The target is a riboflavin kinase from Rhizobiaceae, an enzyme that phosphorylates riboflavin. The site spans helices, strands and loops, and mixes hydrophobic side chains with charged groups and exposed backbone.

Target sequence: MDEAALLLGYRFSVRHTVIAGRQLGRELGFPTANMKLCARTPLRNGVYAVRLRRADGRIYDGVASLGLRPTIEDDGIQLLETHIFDFSADLYGEACTVSFFDFIRDEQKFDGLDALVLAISRDQDHARSRLRSVEPVSNLDAAMNF

The binder is a 77-residue helical minibinder with this starting sequence: MSEELKKFAKKKRKELEEAFEKGDEKEIDKIMSEVVKELKKHPKEYKEFKRLAKAAKFIAGPQGVQFFIEFLKMLER

The two are predicted to dock like this:
């Protein structure tokens, strides 16, 4: 991700309206920010350290999972599901920008619930640590993502 | 934990695995909704489900489906 940012002069970003995931996040009290991405988006599936910028310009650290929804079609929709650290407001219907700072890992299947939860906890710790250490690659990047 | 909940979990886990393998998004959503609805009838298990779902962070995409599958496997035991 840093290499791409140096070439672009800012962190790679996507802007989309936040959609409802499976409605369960709202019921469970931790809504995630979900976005459907174009199949041409040049990102491999996996887990990323990210920042989310709200419509009002406020910026938050988070961890995001990018994956194909289970479909029969070859051109299945990529779903970006973003968990924002220390945040509980519902962003449904808001246009937000997600900027990608680090690729943490590929998608995994887990052998047991404990393994899954542990891996996600490690992803979150990685993202928090990485995002504390990042610096702007340009004035534009600073204005967009810092 | 009741034998009825274990039997429900085994049935729904198999159904969810099959739907996920086929890519049947509508069936996946139906099964996941049925699971949450049944769990709400079991306060202790529903409380644990919510705690673990919050720790897992992701519930909408493929990792979310894997979370449901693993949770149901836990209930079967």
């Amino acid at each position: 991700m840093d290499e791409a940012a140096l070439l672009l002069g800012y962190r790679f970003s996507v802007r989309h309206t936040v959609i409802a995931g499976r409605q369960l996040g709202r019921e469970l009290g931790f809504p995630t920010a979900n976005m459907k991405l174009c199949a041409r988006t040049p990102l491999r599936n996996g887990v990323y350290a990210v920042r989310l910028r709200r419509a009002d310009g406020r910026i938050y650290d988070g961890v995001a999972s990018l994956g194909l929804r289970p479909t029969i079609e070859d051109d299945g929709i990529q779903l970006l599901e973003t968990h924002i650290f220390d945040f509980s407001a519902d962003l449904y219907g808001e246009a937000c920008t997600v900027s990608f700072f680090d690729f943490i890992r590929d998608e995994q299947k887990f052998d047991g619930l404990d393994a899954l939860v542990l891996a996600i906890s490690r992803d979150q710790d990685h993202a928090r640590s990485r995002l504390r250490s990042v610096e702007p690659v340009s004035n534009l990047d600073a204005a967009m993502n810092f | 934990m009741s034998e009825e909940l274990k039997k429900f979990a085994k049935k729904k886990r198999k159904e969810l695995e099959e739907a996920f393998e086929k890519g049947d998004e509508k069936e996946i959503d139906k099964i996941m909704s049925e699971v949450v609805k049944e769990l709400k009838k079991h306060p202790k298990e529903y409380k644990e489900f919510k705690r673990l779902a919050k720790a897992a962070k992701f519930i909408a995409g493929p990792q979310g489906v894997q979370f449901f599958i693993e949770f149901l496997k836990m209930l079967e035991r």

All structures and outcomes here are computed, and none is measured. Each variant is compared with the parent sequence, the best design up to that point. Mutated residues belong to the binder, and the partners they touch belong to the target.

What does Tyr46Ile + Phe58Arg + Gln63Phe do? Tyr46 grazes Leu28, the loop residue Phe58 lies against Val63, Ala64, Ser65, Glu81 and Ile120, and Gln63 hydrogen-bonds to Ser65 and Arg105. The modelled interaction gets weaker. Ile46 has no lasting contact, Phe63 trades hydrogen bonds for packing, and Arg58 pairs with Asp123 but sits near the positive Arg105. Putting a charge in place of a well-packed ring may be part of the cost.

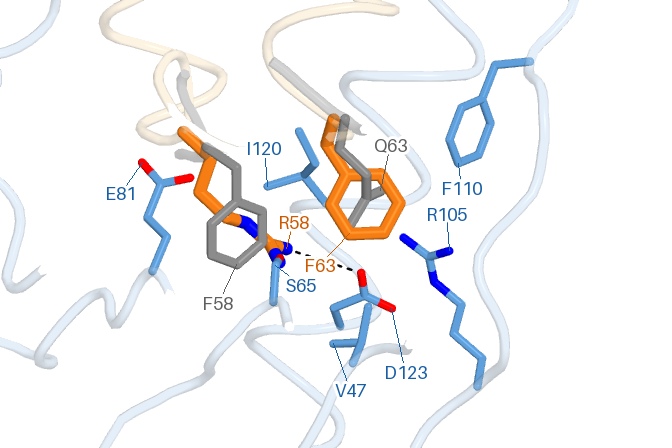
Phe58Arg and Gln63Phe near the target's Ser65, Arg105 and Asp123, with old side chains in gray, new ones in orange and target residues in blue. In every panel, a dashed line is a polar contact in that particular model; the discussion ignores those that don't recur across predictions.

How does Phe49Tyr + Phe58Gly + Gln63Glu fare? Phe49, in the third helix, rests on Leu28, while Phe58 and Gln63 have the contacts just described. This variant is inferior by the score. Glu63 forms a salt bridge with Arg105, but Tyr49 and Gly58 only skim the target. The lost aromatic packing probably outweighs any gain.

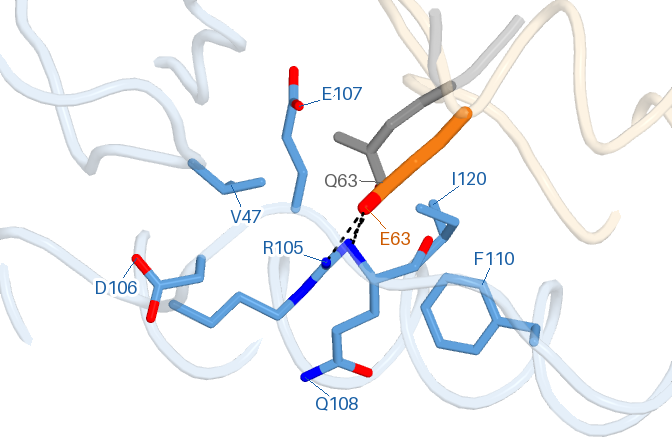
Gln63Glu with the target's Arg105, Gln108 and Phe110.

Does Gly23Pro + Ile28Leu + Val36Ala matter? Gly23 brushes Pro70 and Thr71, Ile28 brushes Arg22, and Val36 sits against Leu24. The set is predicted to be harmless but no real help. Pro23 and Leu28 remain peripheral and Ala36 still reaches Leu24, which may explain why so little changes.

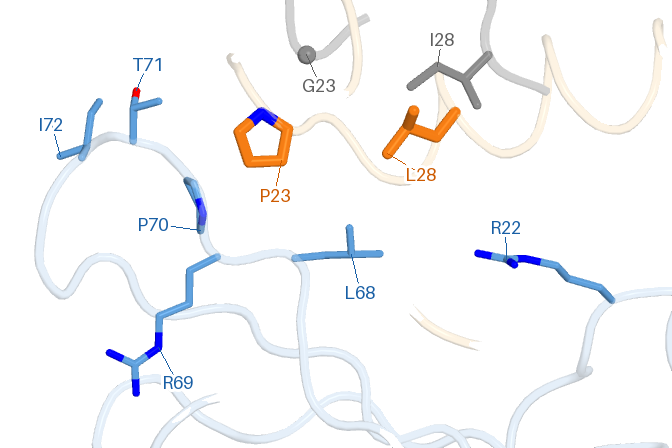
Gly23Pro and Ile28Leu beside the target's Arg22 and Leu68 to Ile72.

What happens with Pro62Arg alone? Pro62 begins the fourth helix and packs against Gly67. The predicted effect is negative. The model cannot place this binder with confidence, so the new contacts are unknown. A compact, rigid proline plausibly suits both the helix start and the close approach to the target.

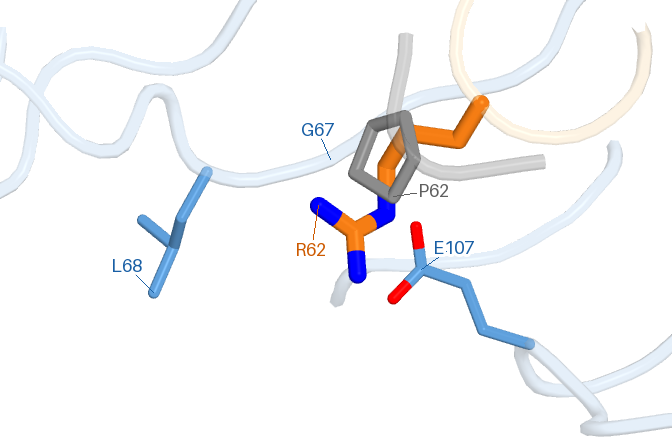
Pro62Arg near the target's Gly67, Leu68 and Glu107.

Next, what of Gln63Glu + Glu70Leu, both in the fourth helix? Gln63 bonds to Ser65 and Arg105, while Glu70 lies on Gly112 and Leu113 and bonds to the Gly112 backbone. The variant is more likely to bind, by the model, and becomes the parent sequence. Glu63 pairs with Arg105, bonds to the Gln108 backbone and touches Phe110, while Leu70 covers Phe110, Gly112 and Leu113. An acid facing a base and a leucine on a greasy patch both make sense, though their shares cannot be separated.

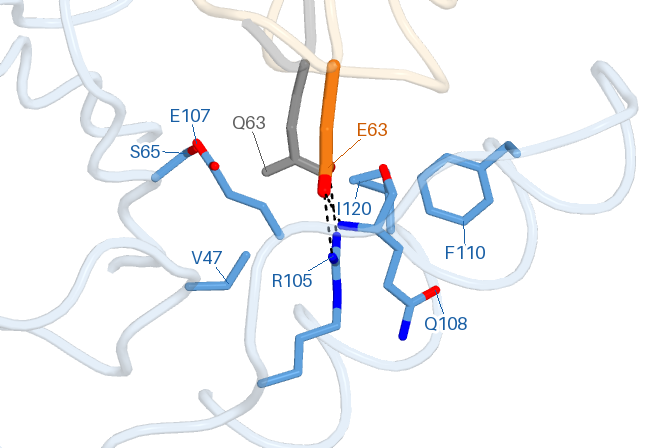
Gln63Glu with the target's Ser65, Arg105, Gln108 and Phe110.

Where does Lys40Leu + Ile59Val lead? Lys40 forms a salt bridge with Glu27. Ile59, in the loop, packs against Leu24, Gly25 and Phe30 and makes a backbone hydrogen bond to Glu81. The pair is predicted to be harmful. Leu40 finds no stable partner and the shorter Val59 hardly reaches Phe30, so either loss could be responsible.

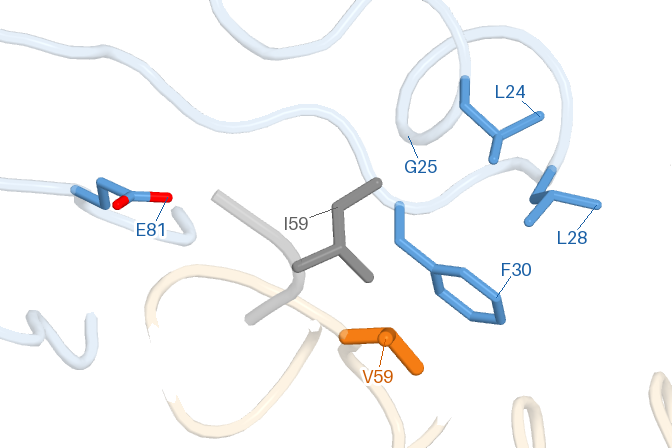
Ile59Val with the target's Leu24, Gly25, Phe30 and Glu81.

What follows from Glu25Thr + Gln66Tyr? Glu25 pairs with Arg22 and Arg69 and leans on Pro70, while Gln66 touches Lys109 and bonds to the backbone of Gln108 and Phe110. Binding is less likely, by the model. Thr25 makes only faint contact, and Tyr66 packs on Lys109 and Phe110 without the hydrogen bonds. Packing seems a poor substitute for these polar links.

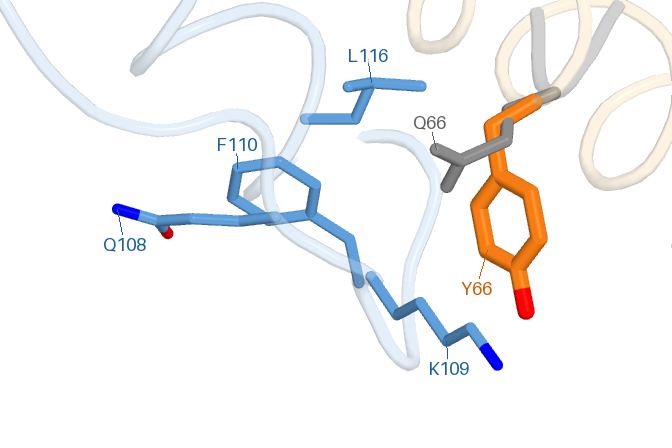
Gln66Tyr beside the target's Gln108, Lys109 and Phe110.

What does Val65Pro do by itself? Val65, in the fourth helix, only grazes Arg22. The modelled interaction weakens. Pro65 grazes the same residue, but the binder's Lys57, Phe58 and Ile59 each lose some packing. Proline lacks the amide hydrogen used in helical bonding, so it may distort the helix and shift the preceding loop.

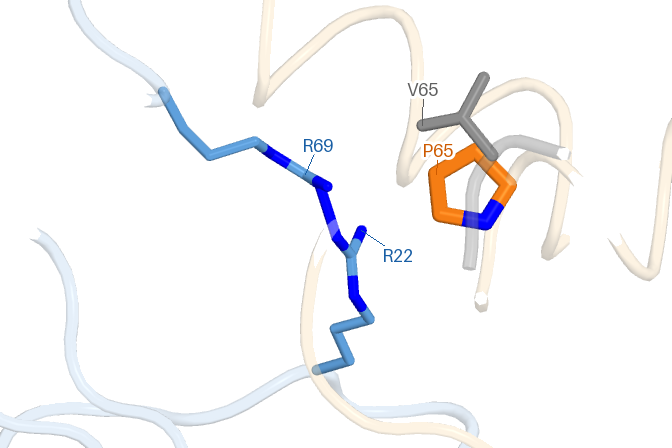
Val65Pro near the target's Arg22 and Arg69.

And Leu52Lys + Ala60Phe + Val65Pro? Leu52 brushes Leu113 and Val65 brushes Arg22, while Ala60 touches Gly21 and bonds through its backbone to Arg22, Arg69 and Glu81. The score rates this variant inferior. Lys52 gains a salt bridge to Asp114, but Phe60 packs on Arg22, Leu24 and Gly25 without the backbone bonds. Pro65, now out of steady contact, is unfavorable alone and could account for the result.

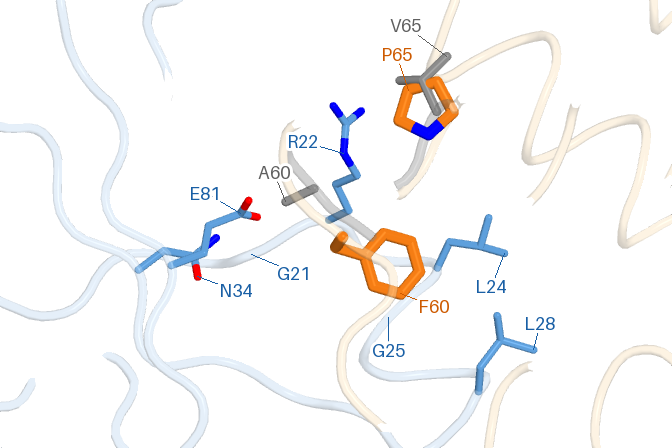
Ala60Phe and Val65Pro near the target's Arg22, Leu24, Gly25 and Glu81.

How about Ser33Arg + Ala55Gln + Ile59Leu? Ser33 skims Leu24, Ala55 rests on Val117, and Ile59 lies against Leu24, Gly25 and Phe30. The predicted effect is positive, and all three mutations carry forward. Arg33 reaches the Arg22 backbone, Gln55 stays on Val117, and Leu59 keeps Leu24, Phe30 and the bond to Glu81. The new hydrogen bond or a better leucine fit may help, but neither is tested alone.

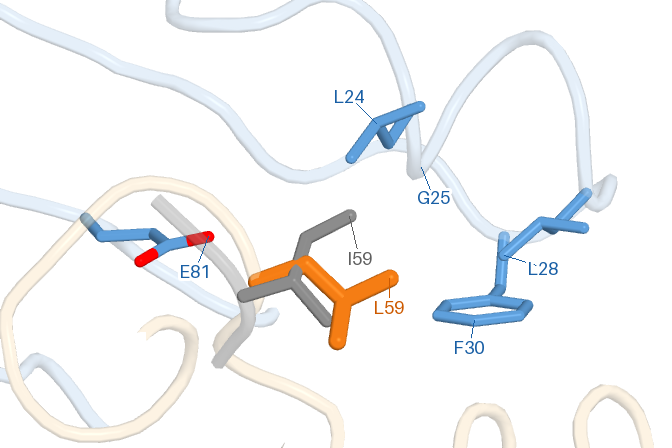
Ile59Leu with the target's Leu24, Phe30 and Glu81.

What is the effect of Lys57Ile? This loop lysine lies across His83, Ile120 and Gln124. The modelled interaction gets stronger, making this the new parent sequence. Ile57 touches the same residues, so the contacts alone do not explain the gain. A branched hydrophobic side chain probably suits this spot better than a flexible, charged one.

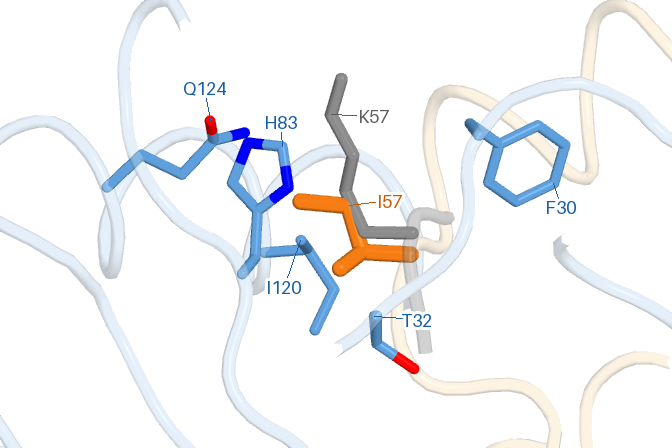
Lys57Ile against the target's His83, Ile120 and Gln124.

What comes of Ile57Lys + Ala60Phe? Ile57 has the packing just described, and Ala60 touches Arg22 and Glu81, with backbone bonds to Arg69 and Glu81. The variant is far less likely to bind, by the model. Lys57 makes only glancing contact, and Phe60 again lies on Arg22, Leu24 and Gly25 without the backbone bonds. Undoing the previous gain presumably costs something, and the bulky ring may also push the loop out of place.

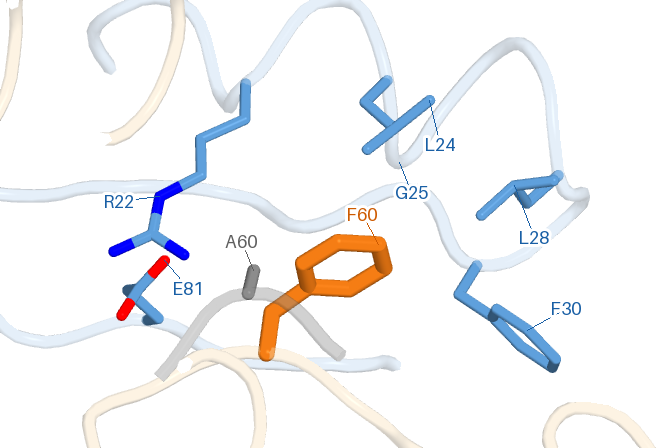
Ala60Phe near the target's Arg22, Leu24, Gly25 and Glu81, with the old binder laid onto the new pose.

Does Arg33Lys + Leu52Tyr make a difference? Arg33 bonds to the Arg22 backbone, and Leu52 lightly touches Leu113 and Val117. The two designs are about level by the score, and the parent sequence stays. Lys33 loses the bond, while Tyr52 packs on Leu113 and bonds to Asp114. The changes may cancel, or both may be minor.

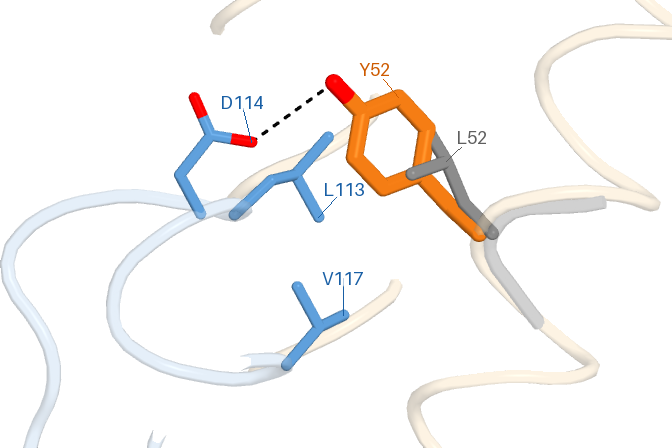
Leu52Tyr beside the target's Leu113, Asp114 and Val117.

How does the binder respond to Glu63Arg + Phe71Met? Glu63 engages Arg105, Gln108 and Phe110, and Phe71 sits on Leu113. These mutations are predicted to be harmful. Met71 keeps its partner, while Arg63 bonds to Ser65 but brings a positive charge close to Arg105. Trading attraction for repulsion is the likelier cause.

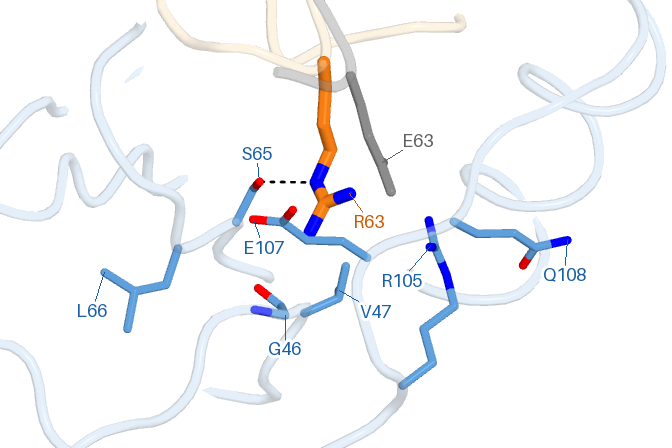
Glu63Arg with the target's Ser65, Arg105 and Glu107.

What about Phe20Met + Asp24Ser + Leu70Ile? Phe20, in the first helix, packs against Pro70, Asp24 has no regular partner, and Leu70 covers Phe110, Gly112 and Leu113. The predicted effect is strongly negative. Met20 loses hold of Pro70, Ser24 just grazes it, and Ile70 keeps the leucine's partners. The contacts hardly explain so large a drop, though losing the ring or adding a β-branched residue to a helix could disturb the binder's fold.

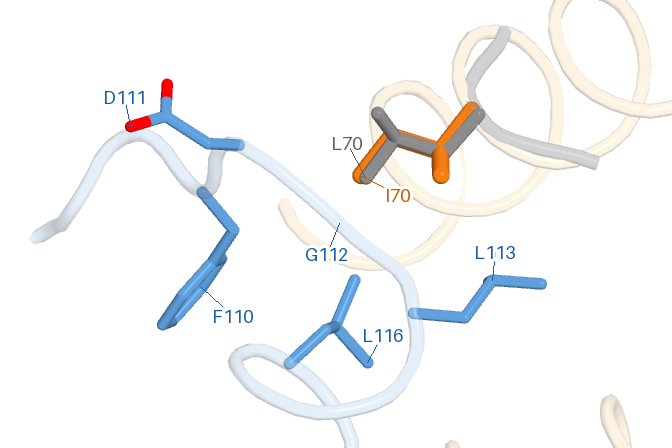
Leu70Ile against the target's Phe110, Gly112 and Leu113.

What results from Glu25Trp + Lys50Met + Ala60Asp? Glu25 pairs with Arg69 and touches Thr71, Lys50 lies on Leu28, and Ala60 bonds through its backbone to Arg69 and Glu81. The combination is predicted to be helpful and is kept. Trp25 packs on Arg69 and Pro70, and Met50 spans Leu28 and Phe30. Asp60 preserves the backbone bonds and adds hydrogen bonds to Asn34 and the backbone of Leu24 and Gly25. These gains together seem to outweigh its closeness to the negative Glu81.

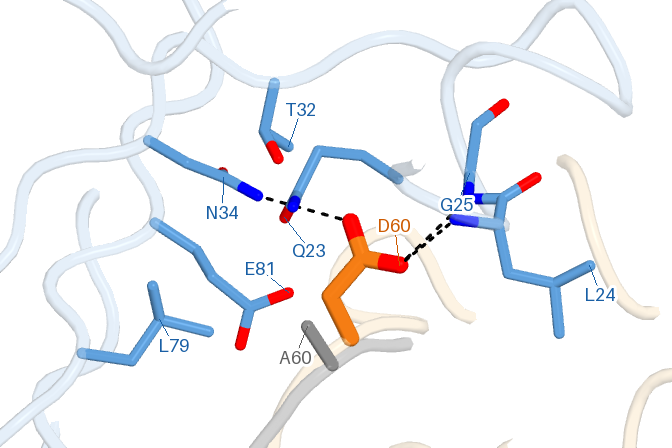
Ala60Asp among the target's Leu24, Gly25, Asn34 and Glu81.

That variant is the best overall, far superior to the start by the score, and its interface is predicted with confidence.

Final sequence: MSEELKKFAKKKRKELEEAFEKGDWKEIDKIMREVVKELKKHPKEYKEFMRLAKQAIFLDGPEGVQFFILFLKMLER

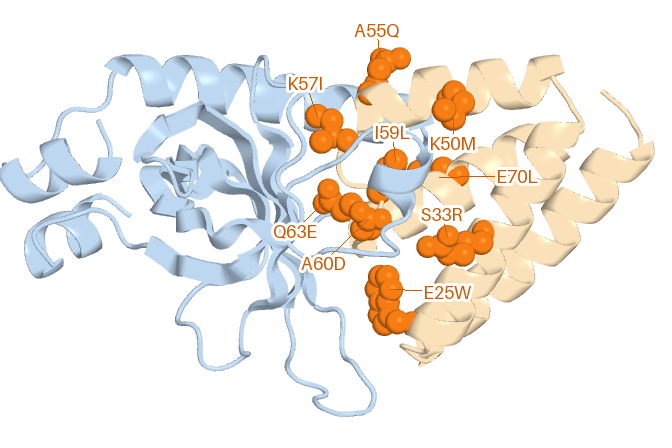
The whole final complex, with the target in pale blue, the binder in pale orange and side chains that differ from the start as orange spheres.

For this target, the predictions favor a close-fitting binder loop: Ile57 against the target's His83 and Ile120, Phe58 on the strand from Val63 to Ser65, Leu59 on Phe30, and backbone bonds to Glu81. Binder position 60 appears to suit a small residue, with aspartate adding hydrogen bonds, and Pro62 is worth keeping. In the fourth helix, the favored design sets Glu63 opposite the target's Arg105, Gln66 along the backbone of Gln108 and Phe110, and hydrophobic residues at 67, 70, 71 and 74 around Leu113. The binder's Phe49 and Met50 cover the target's Leu28, and Trp25 covers its Arg69 and Pro70.

The predictions argue against arginine at binder position 62, proline at 65 and a return to lysine at 57. With less certainty, since these mutations come in groups, they also disfavor replacing Phe20 or Phe58, shortening 59, placing a ring at 60 or 66, a positive charge at 63, and isoleucine at 70.